User: The target is a SpoVT-AbrB domain-containing protein from Bacillaceae: MSSMVCETRTFNKSGTITLPYKWRQQFGLLPGRLAELIYRNNCLTIKQAVTESTHNKRYISEKGTVHIPKELRDEMGITHHSPYSIHINEKEKCFVIKTE

The starting design is a 78-residue minibinder: SNRRETKKESRMRLLNARQLRRSLENGKMDLDDVINYIAQVKDMLKNGDYSGEEKRELRDFLRKLRRAKRRFEREENQ

Structure prediction before any mutation:
């Protein structure tokens, strides 16, 4: 996976991630659509959902935010103020959230 | 926003809402989940292309989410 750092942040209390506007538009991650959340190897991948996939699918809000469900927040070990970085992968049209 | 979604998008979101309903029933949600999914279901009812029966199903899920929200809020105040 080839990616580059878009920005660094800390998690808010509600466990939502606002996707950078420039890139979410290019990746088809539009309000009202579903994103897939795939957690592997301490990386959370967020990409446009496809019907065939069984991965977690979560609604993208009007503000371009995606909610991380409790089960996934527990698996990732994240809490309010946990640091993370947003990386982009233009070839795969996805965001990669790294917590380490 | 006056966004309308396609039938394919509405179908995918309906199937997702059914999965979320099972998650709620299995006790796998917290307050932050419930708050977010209330917003999702309200948006689906406003902008989605659903039959009367599907809308009744979504409104029923919305009632269950609101009940769960009140329960979690009581627990946080203890």
């Amino acid at each position: 996976m080839s990616s580059m750092v878009c920005e660094t942040r800390t998690f808010n209390k509600s466990g939502t991630i606002t996707l950078p506007y420039k890139w979410r538009q290019q990746f088809g991650l539009l309000p009202g659509r579903l994103a897939e959340l795939i957690y592997r190897n301490n990386c959370l991948t967020i990409k446009q959902a496809v019907t065939e996939s069984t991965h977690n699918k979560r609604y993208i809000s009007e503000k371009g935010t995606v909610h991380i469900p409790k089960e996934l927040r527990d698996e990732m070990g994240i809490t309010h103020h946990s640091p993370y970085s947003i990386h982009i992968n233009e070839k795969e049209k996805c965001f990669v959230i790294k917590t380490e | 926003s006056n966004r309308r979604e396609t039938k394919k998008e509405s179908r995918m979101r309906l199937l997702n809402a059914r999965q979320l309903r099972r998650s709620l029933e299995n006790g796998k949600m917290d307050l932050d989940d419930v708050i977010n999914y209330i917003a999702q279901v309200k948006d689906m009812l406003k902008n989605g292309d659903y039959s009367g029966e599907e809308k009744r199903e979504l409104r029923d899920f919305l009632r269950k989410l609101r009940r769960a929200k009140r329960r979690f809020e009581r627990e946080e105040n203890q």

Where do they meet?

Advisor: Binder helix 1 lies against target P31 to L34, T51 and K57. Helix 2 covers target S14, R58, Y59 and H67, and the loop between the helices meets target K70, E71 and R73. All structures and binding effects here are computed, and none has been checked by experiment.

User: The first step is K28Q. What happens?

Advisor: Binder K28, in the loop, rests against target E71 and forms a salt bridge with it. Predicted binding is far weaker with glutamine, so the start remains the running best. The variant has no reliable bound pose. Losing the positive charge may matter, though that does not prove the bridge itself essential.

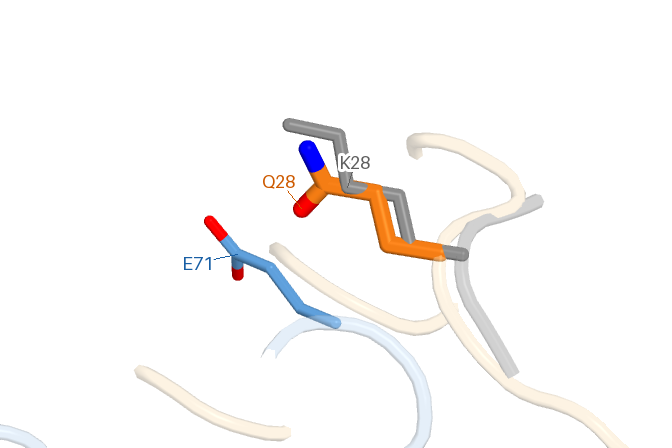
K28Q beside target E71, with the old side chain gray, the new one orange and the target blue. Only one of the repeated predictions is pictured each time, with dashes for its possible hydrogen bonds; a bond that most other predictions lack is treated as absent in the text.

User: What about E5D, D33Q and Y37T together?

Advisor: Binder E5 has no steady contact. On helix 2, D33 hydrogen-bonds to target H67 and the K70 backbone and pairs with R73, while binder Y37 lies against target R58 and H67. The variant ranks far lower and cannot be placed with confidence. Disturbing two well-connected residues is the likely cause, but their effects cannot be separated.

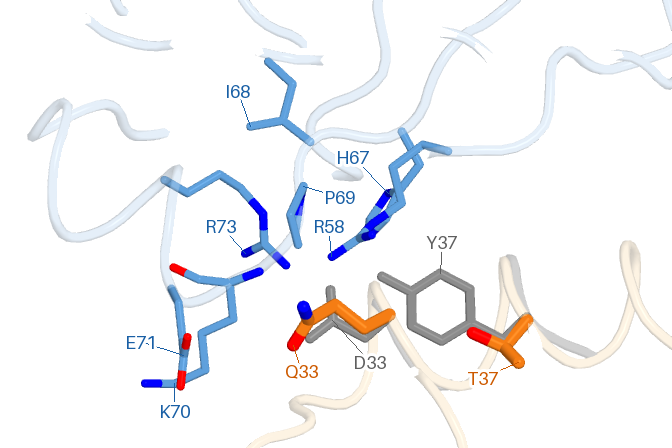
D33Q and Y37T laid onto the earlier pose, near target R58, H67, K70 and R73.

User: And Q40D?

Advisor: Binder Q40, on helix 2, leans on target Y59. The mutation gives a better predicted binder, which becomes the running best. Aspartate keeps that contact, while binder K28 loses its salt bridge. The contacts do not explain the gain, though a negative charge may suit the neighborhood of target R58.

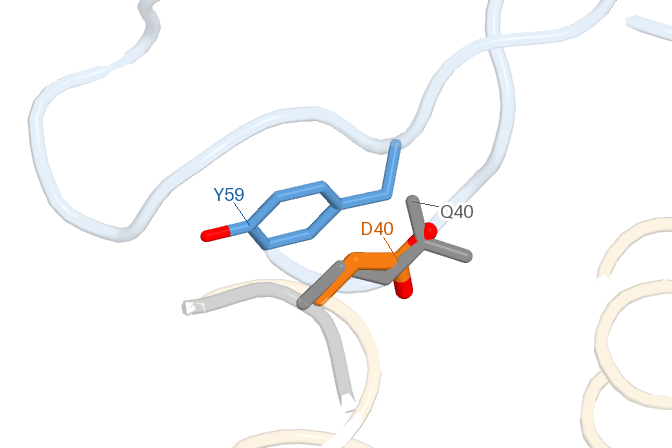
Q40D beside target Y59.

User: How does R3K fare?

Advisor: Binder R3, early in helix 1, touches target P31, hydrogen-bonds to its backbone and pairs with E62. Lysine ranks lower and is dropped. It keeps the salt bridge but loses both contacts with P31, perhaps because it lacks arginine's broad hydrogen-bonding tip.

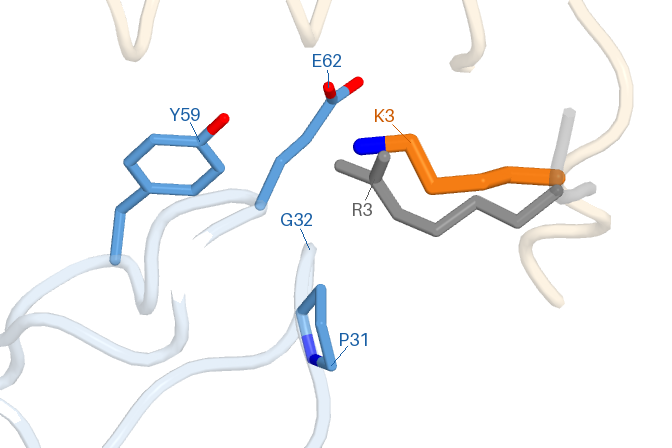
R3K near target P31 and E62.

User: What does M12Y do?

Advisor: Binder M12, on helix 1, nestles among target L34, A49, V50 and T51. Tyrosine makes a far poorer predicted binder, with no dependable pose. A rigid ring with a polar tip probably fits badly where flexible methionine can adapt.

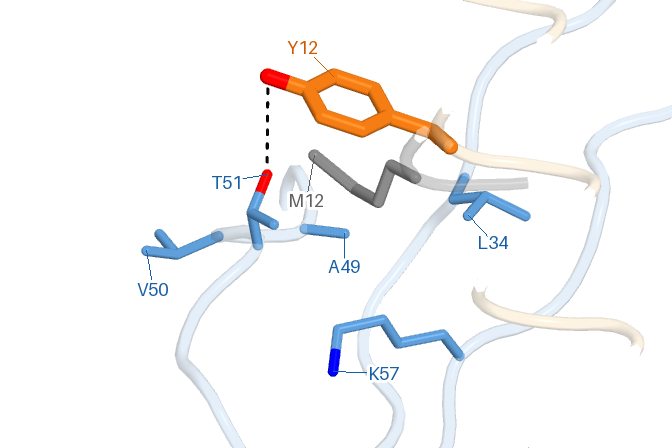
M12Y among target L34, A49, V50 and T51.

User: And N36R?

Advisor: Binder N36, on helix 2, sits against target H67. Predicted binding is much weaker, and no convincing complex emerges. Arginine may be too long here, and its charge may be unwelcome on a surface already rich in positive residues.

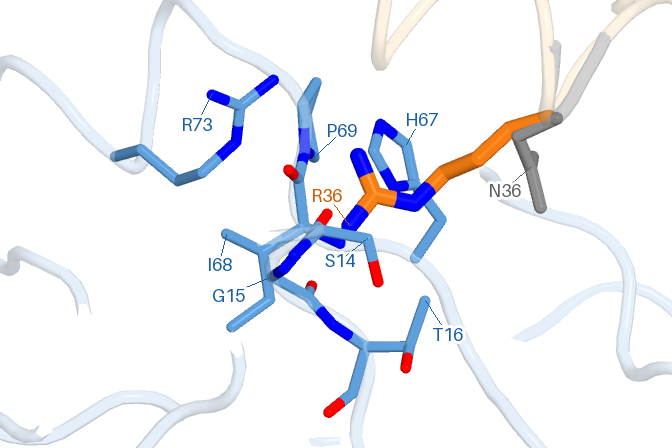
N36R laid onto the earlier pose, near target S14, H67 and R73.

User: What about N16W?

Advisor: Binder N16, on helix 1, touches target L34 and K57 and hydrogen-bonds to the K57 backbone. This step ranks far lower. Tryptophan keeps those contacts and adds target Y59, but binder R3 loses contacts with target P31 and E62, and binder Y37 stops packing against target R58. The bulky ring may shift the rest of the interface.

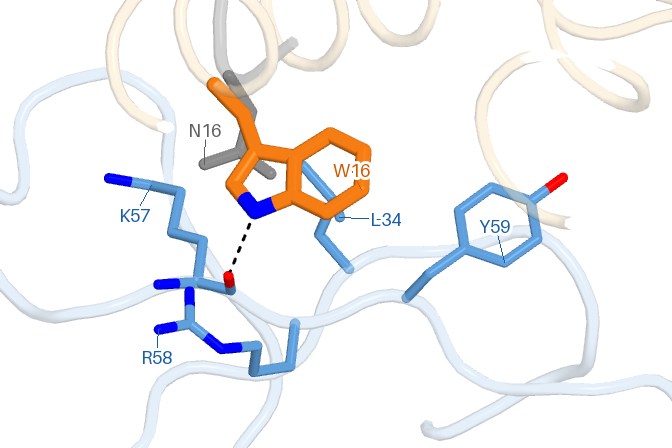
N16W near target L34, K57 and Y59.

User: What comes of R13G, D32P and D40Q?

Advisor: Binder R13, on helix 1, hydrogen-bonds to the target G32 backbone and touches L34 and Y59. On helix 2, D32 meets target S14 and D40 meets target Y59. Predicted binding is about unchanged, so the running best stands. Glycine only grazes L34, while proline and glutamine keep their predecessors' contacts. Since D40Q undoes an earlier gain, the other mutations may be compensating.

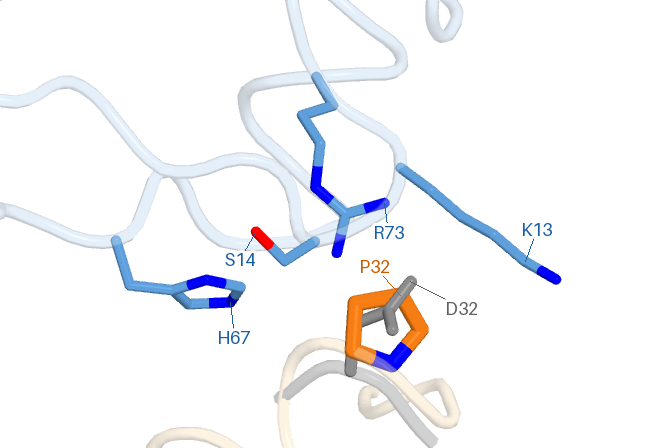
D32P near target K13, S14, H67 and R73.

User: How about N16D?

Advisor: Binder N16 still holds the target K57 backbone and touches L34. Aspartate is a much poorer predicted binder. It gains a salt bridge with target R58 but gives up asparagine's contacts, and binder R3 and M12 also lose some. Aspartate's side chain cannot donate a hydrogen bond, which may matter more than the added charge pair.

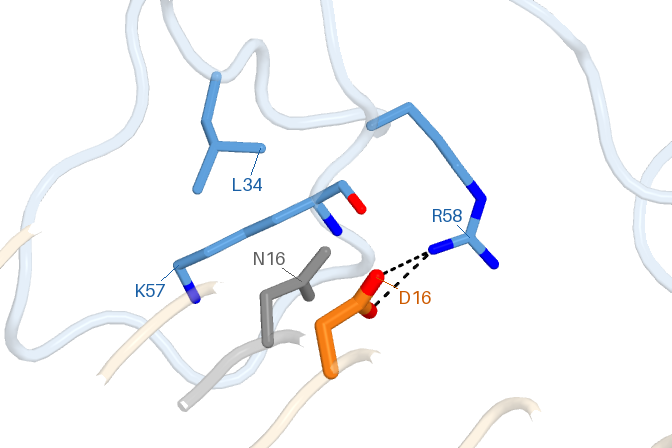
N16D near target L34, K57 and R58.

User: And R13A alone?

Advisor: Binder R13 reaches target G32, L34 and Y59. With alanine, predicted binding is stronger, and R13A joins Q40D in the running best. Alanine only brushes L34 and Y59, but binder Q19 now hydrogen-bonds to the target T54 backbone and binder M44 meets target Y59, while binder R3 and N16 lose some contacts. A small, helix-friendly residue may let the binder settle differently.

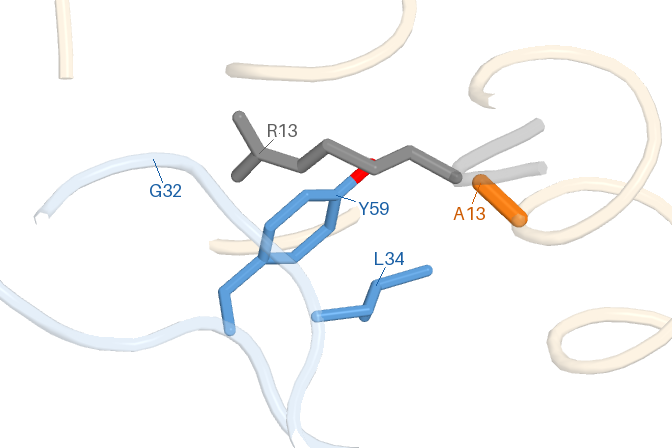
R13A near target G32, L34 and Y59.

User: What happens with N16E, D32F and Y37W?

Advisor: Binder N16, D32 and Y37 contact target K57, S14 and R58, respectively. The combination ranks far lower. Those contacts survive, with glutamate adding target N56 and phenylalanine adding target K13, but binder Q19 loses its bond to target T54. The larger side chains may disturb the fit, though none can be singled out.

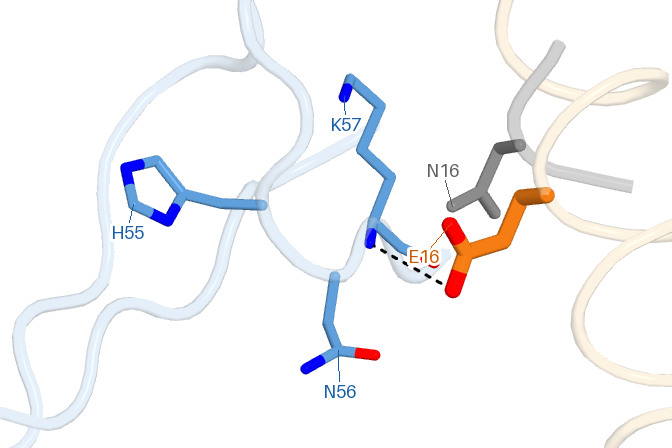
N16E near target H55, N56 and K57.

User: And N16D, S23T and D40E?

Advisor: Binder N16 bonds to the target K57 backbone, S23 on helix 1 skims target E71, and binder D40 now pairs with target R58 as well as touching Y59. Predicted binding is weaker. T23 and E40 behave like their predecessors, while D16 trades its backbone bond for a salt bridge with R58, and binder Q19 again loses its bond. N16D is the likeliest cause, given its result alone.

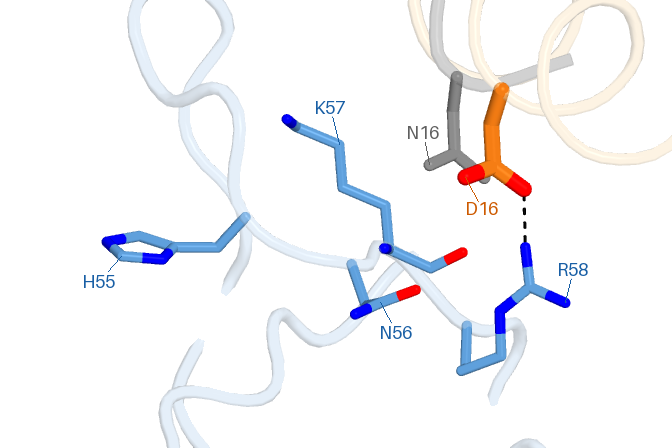
N16D near target N56, K57 and R58.

User: What about D32P, V34A and D43Y?

Advisor: All lie on helix 2, where D32 touches target S14, and V34 and D43 have no steady contact in the running best. The variant ranks higher, and all three mutations are carried forward. Y43 lies against target G32 and Y59, P32 lightly brushes the area around target S14, and A34 makes no steady contact. The new aromatic packing is a plausible contributor, but this step does not isolate it.

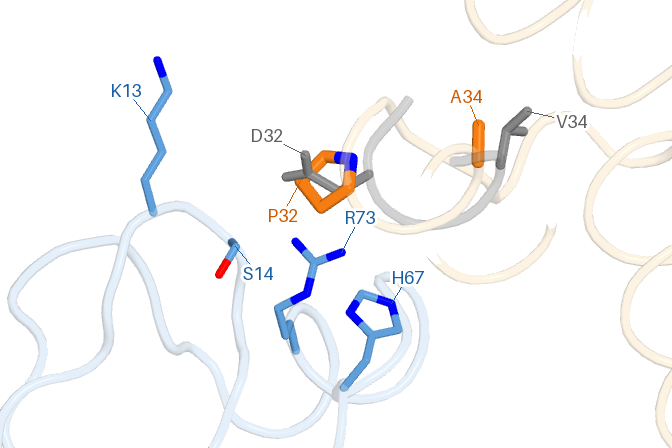
D32P and V34A, with target K13, S14, H67 and R73.

User: How does M44F do?

Advisor: Binder M44, on helix 2, rests on target Y59. Phenylalanine gives a poorer predicted binder, although it keeps Y59 and also reaches target L34. The contacts do not account for this; methionine's flexible, nonpolar chain may simply fit better.

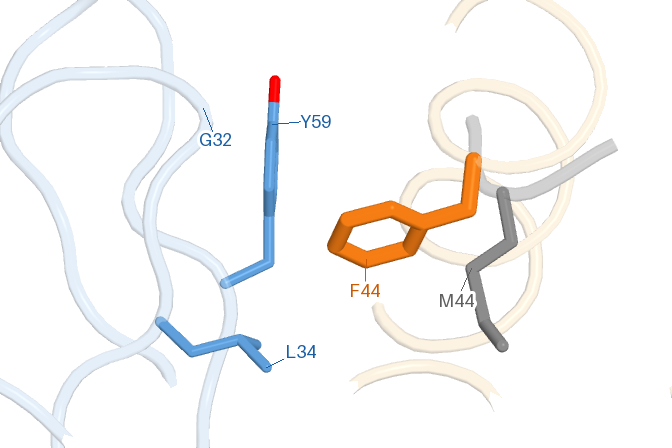
M44F near target G32, L34 and Y59.

User: And N36L?

Advisor: Binder N36 now both touches and hydrogen-bonds to target H67. Leucine ranks about level and is not adopted. It keeps the packing without the hydrogen bond, suggesting that a modest, uncharged side chain is enough here.

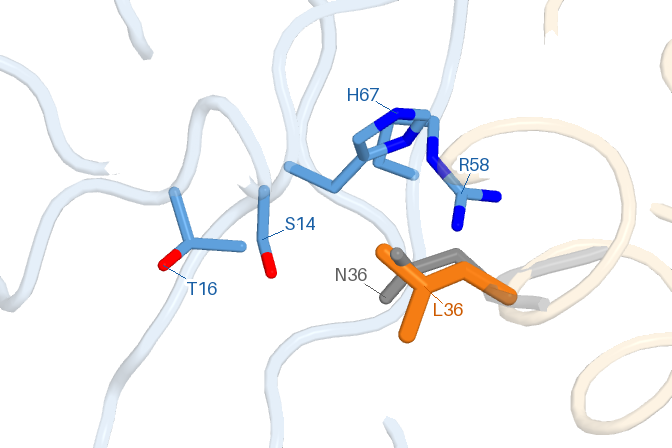
N36L near target S14, T16, R58 and H67.

User: What does P32K change?

Advisor: Binder P32 makes only glancing contact with target K13, S14, H67 and R73. Predicted binding stays much the same, so proline remains. Lysine lies against K13, S14 and R73 and hydrogen-bonds to the K13 backbone, but repulsion from R73 may cancel any benefit.

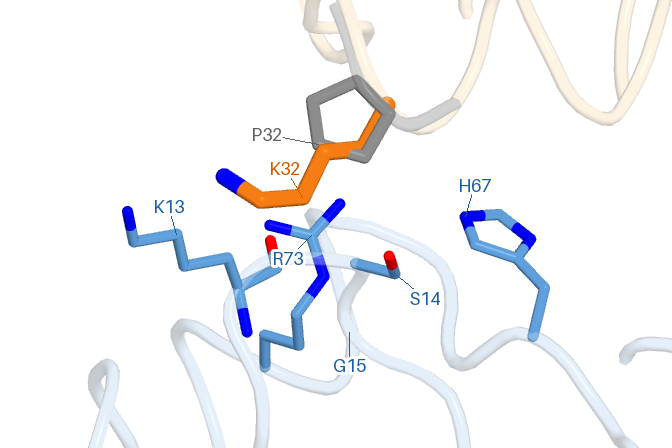
P32K near target K13, S14 and R73.

User: What about D30V, N36D and D40E?

Advisor: Binder D30, in the loop, touches target K70 and pairs with R73. Binder N36 holds target H67, and binder D40 engages target R58 and Y59. This variant ranks far lower and has no trustworthy pose. Losing the loop's salt bridge is one plausible cause, but the other mutations may contribute.

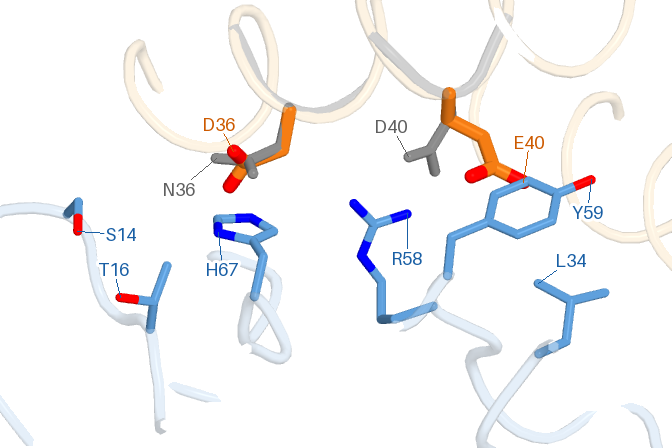
N36D and D40E laid onto the earlier pose, near target R58, Y59 and H67.

User: And K28E, M44R and E76P?

Advisor: Binder K28 touches target E71, M44 touches target Y59, and E76 on binder helix 3 has no steady contact. Predicted binding is weaker, leaving the running best unchanged. E28 only grazes target K70, and R44 swaps Y59 for a hydrogen bond to the target G32 backbone. Binder Q19 and S23 lose their hydrogen bonds. Lost packing may be responsible, and P76, still without a contact, could fray its helix.

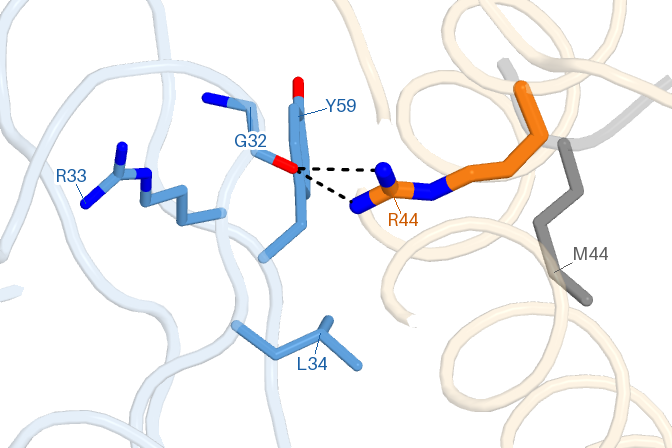
M44R near target G32, L34 and Y59.

User: Which design is best overall?

Advisor: The one carrying R13A, D32P, V34A, Q40D and D43Y ranks far higher than the start and has a confidently predicted interface. Its sequence is: SNRRETKKESRMALLNARQLRRSLENGKMDLPDAINYIADVKYMLKNGDYSGEEKRELRDFLRKLRRAKRRFEREENQ

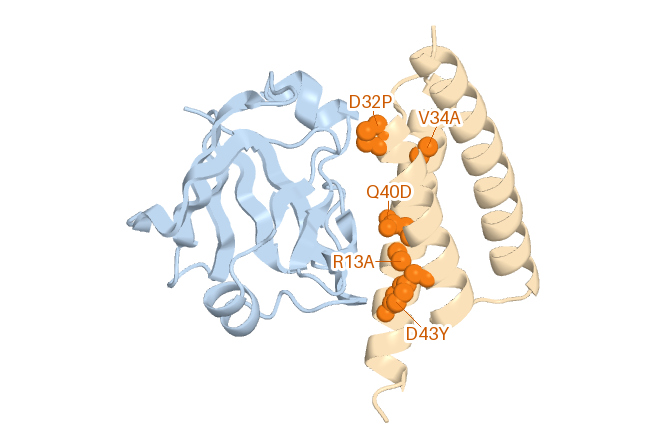
The whole final complex, with the target pale blue, the binder pale orange and the side chains that differ from the start as orange spheres.

User: What does this target want from a binder?

Advisor: The predictions favor acidic residues facing the target's arginines: binder E9 at target R33, binder D30 and D33 at target R73, and binder D40 at target R58. On helix 1, they favor flexible M12 in the patch around target L34, small alanine at 13, and neutral N16 and Q19 bonding to the target backbone. Binder S23 and K28 meet target E71. On helix 2, Y37 covers target R58 and H67, while Y43 and M44 gather around target Y59. Binder position 36 accepts asparagine or leucine, and position 32 appears tolerant.

The predictions argue against aromatic rings at binder positions 12, 16 and 44, an acid at 16, arginine at 36 and replacing K28. They favor side chains that preserve the overall fit, since an added local contact often comes with losses elsewhere.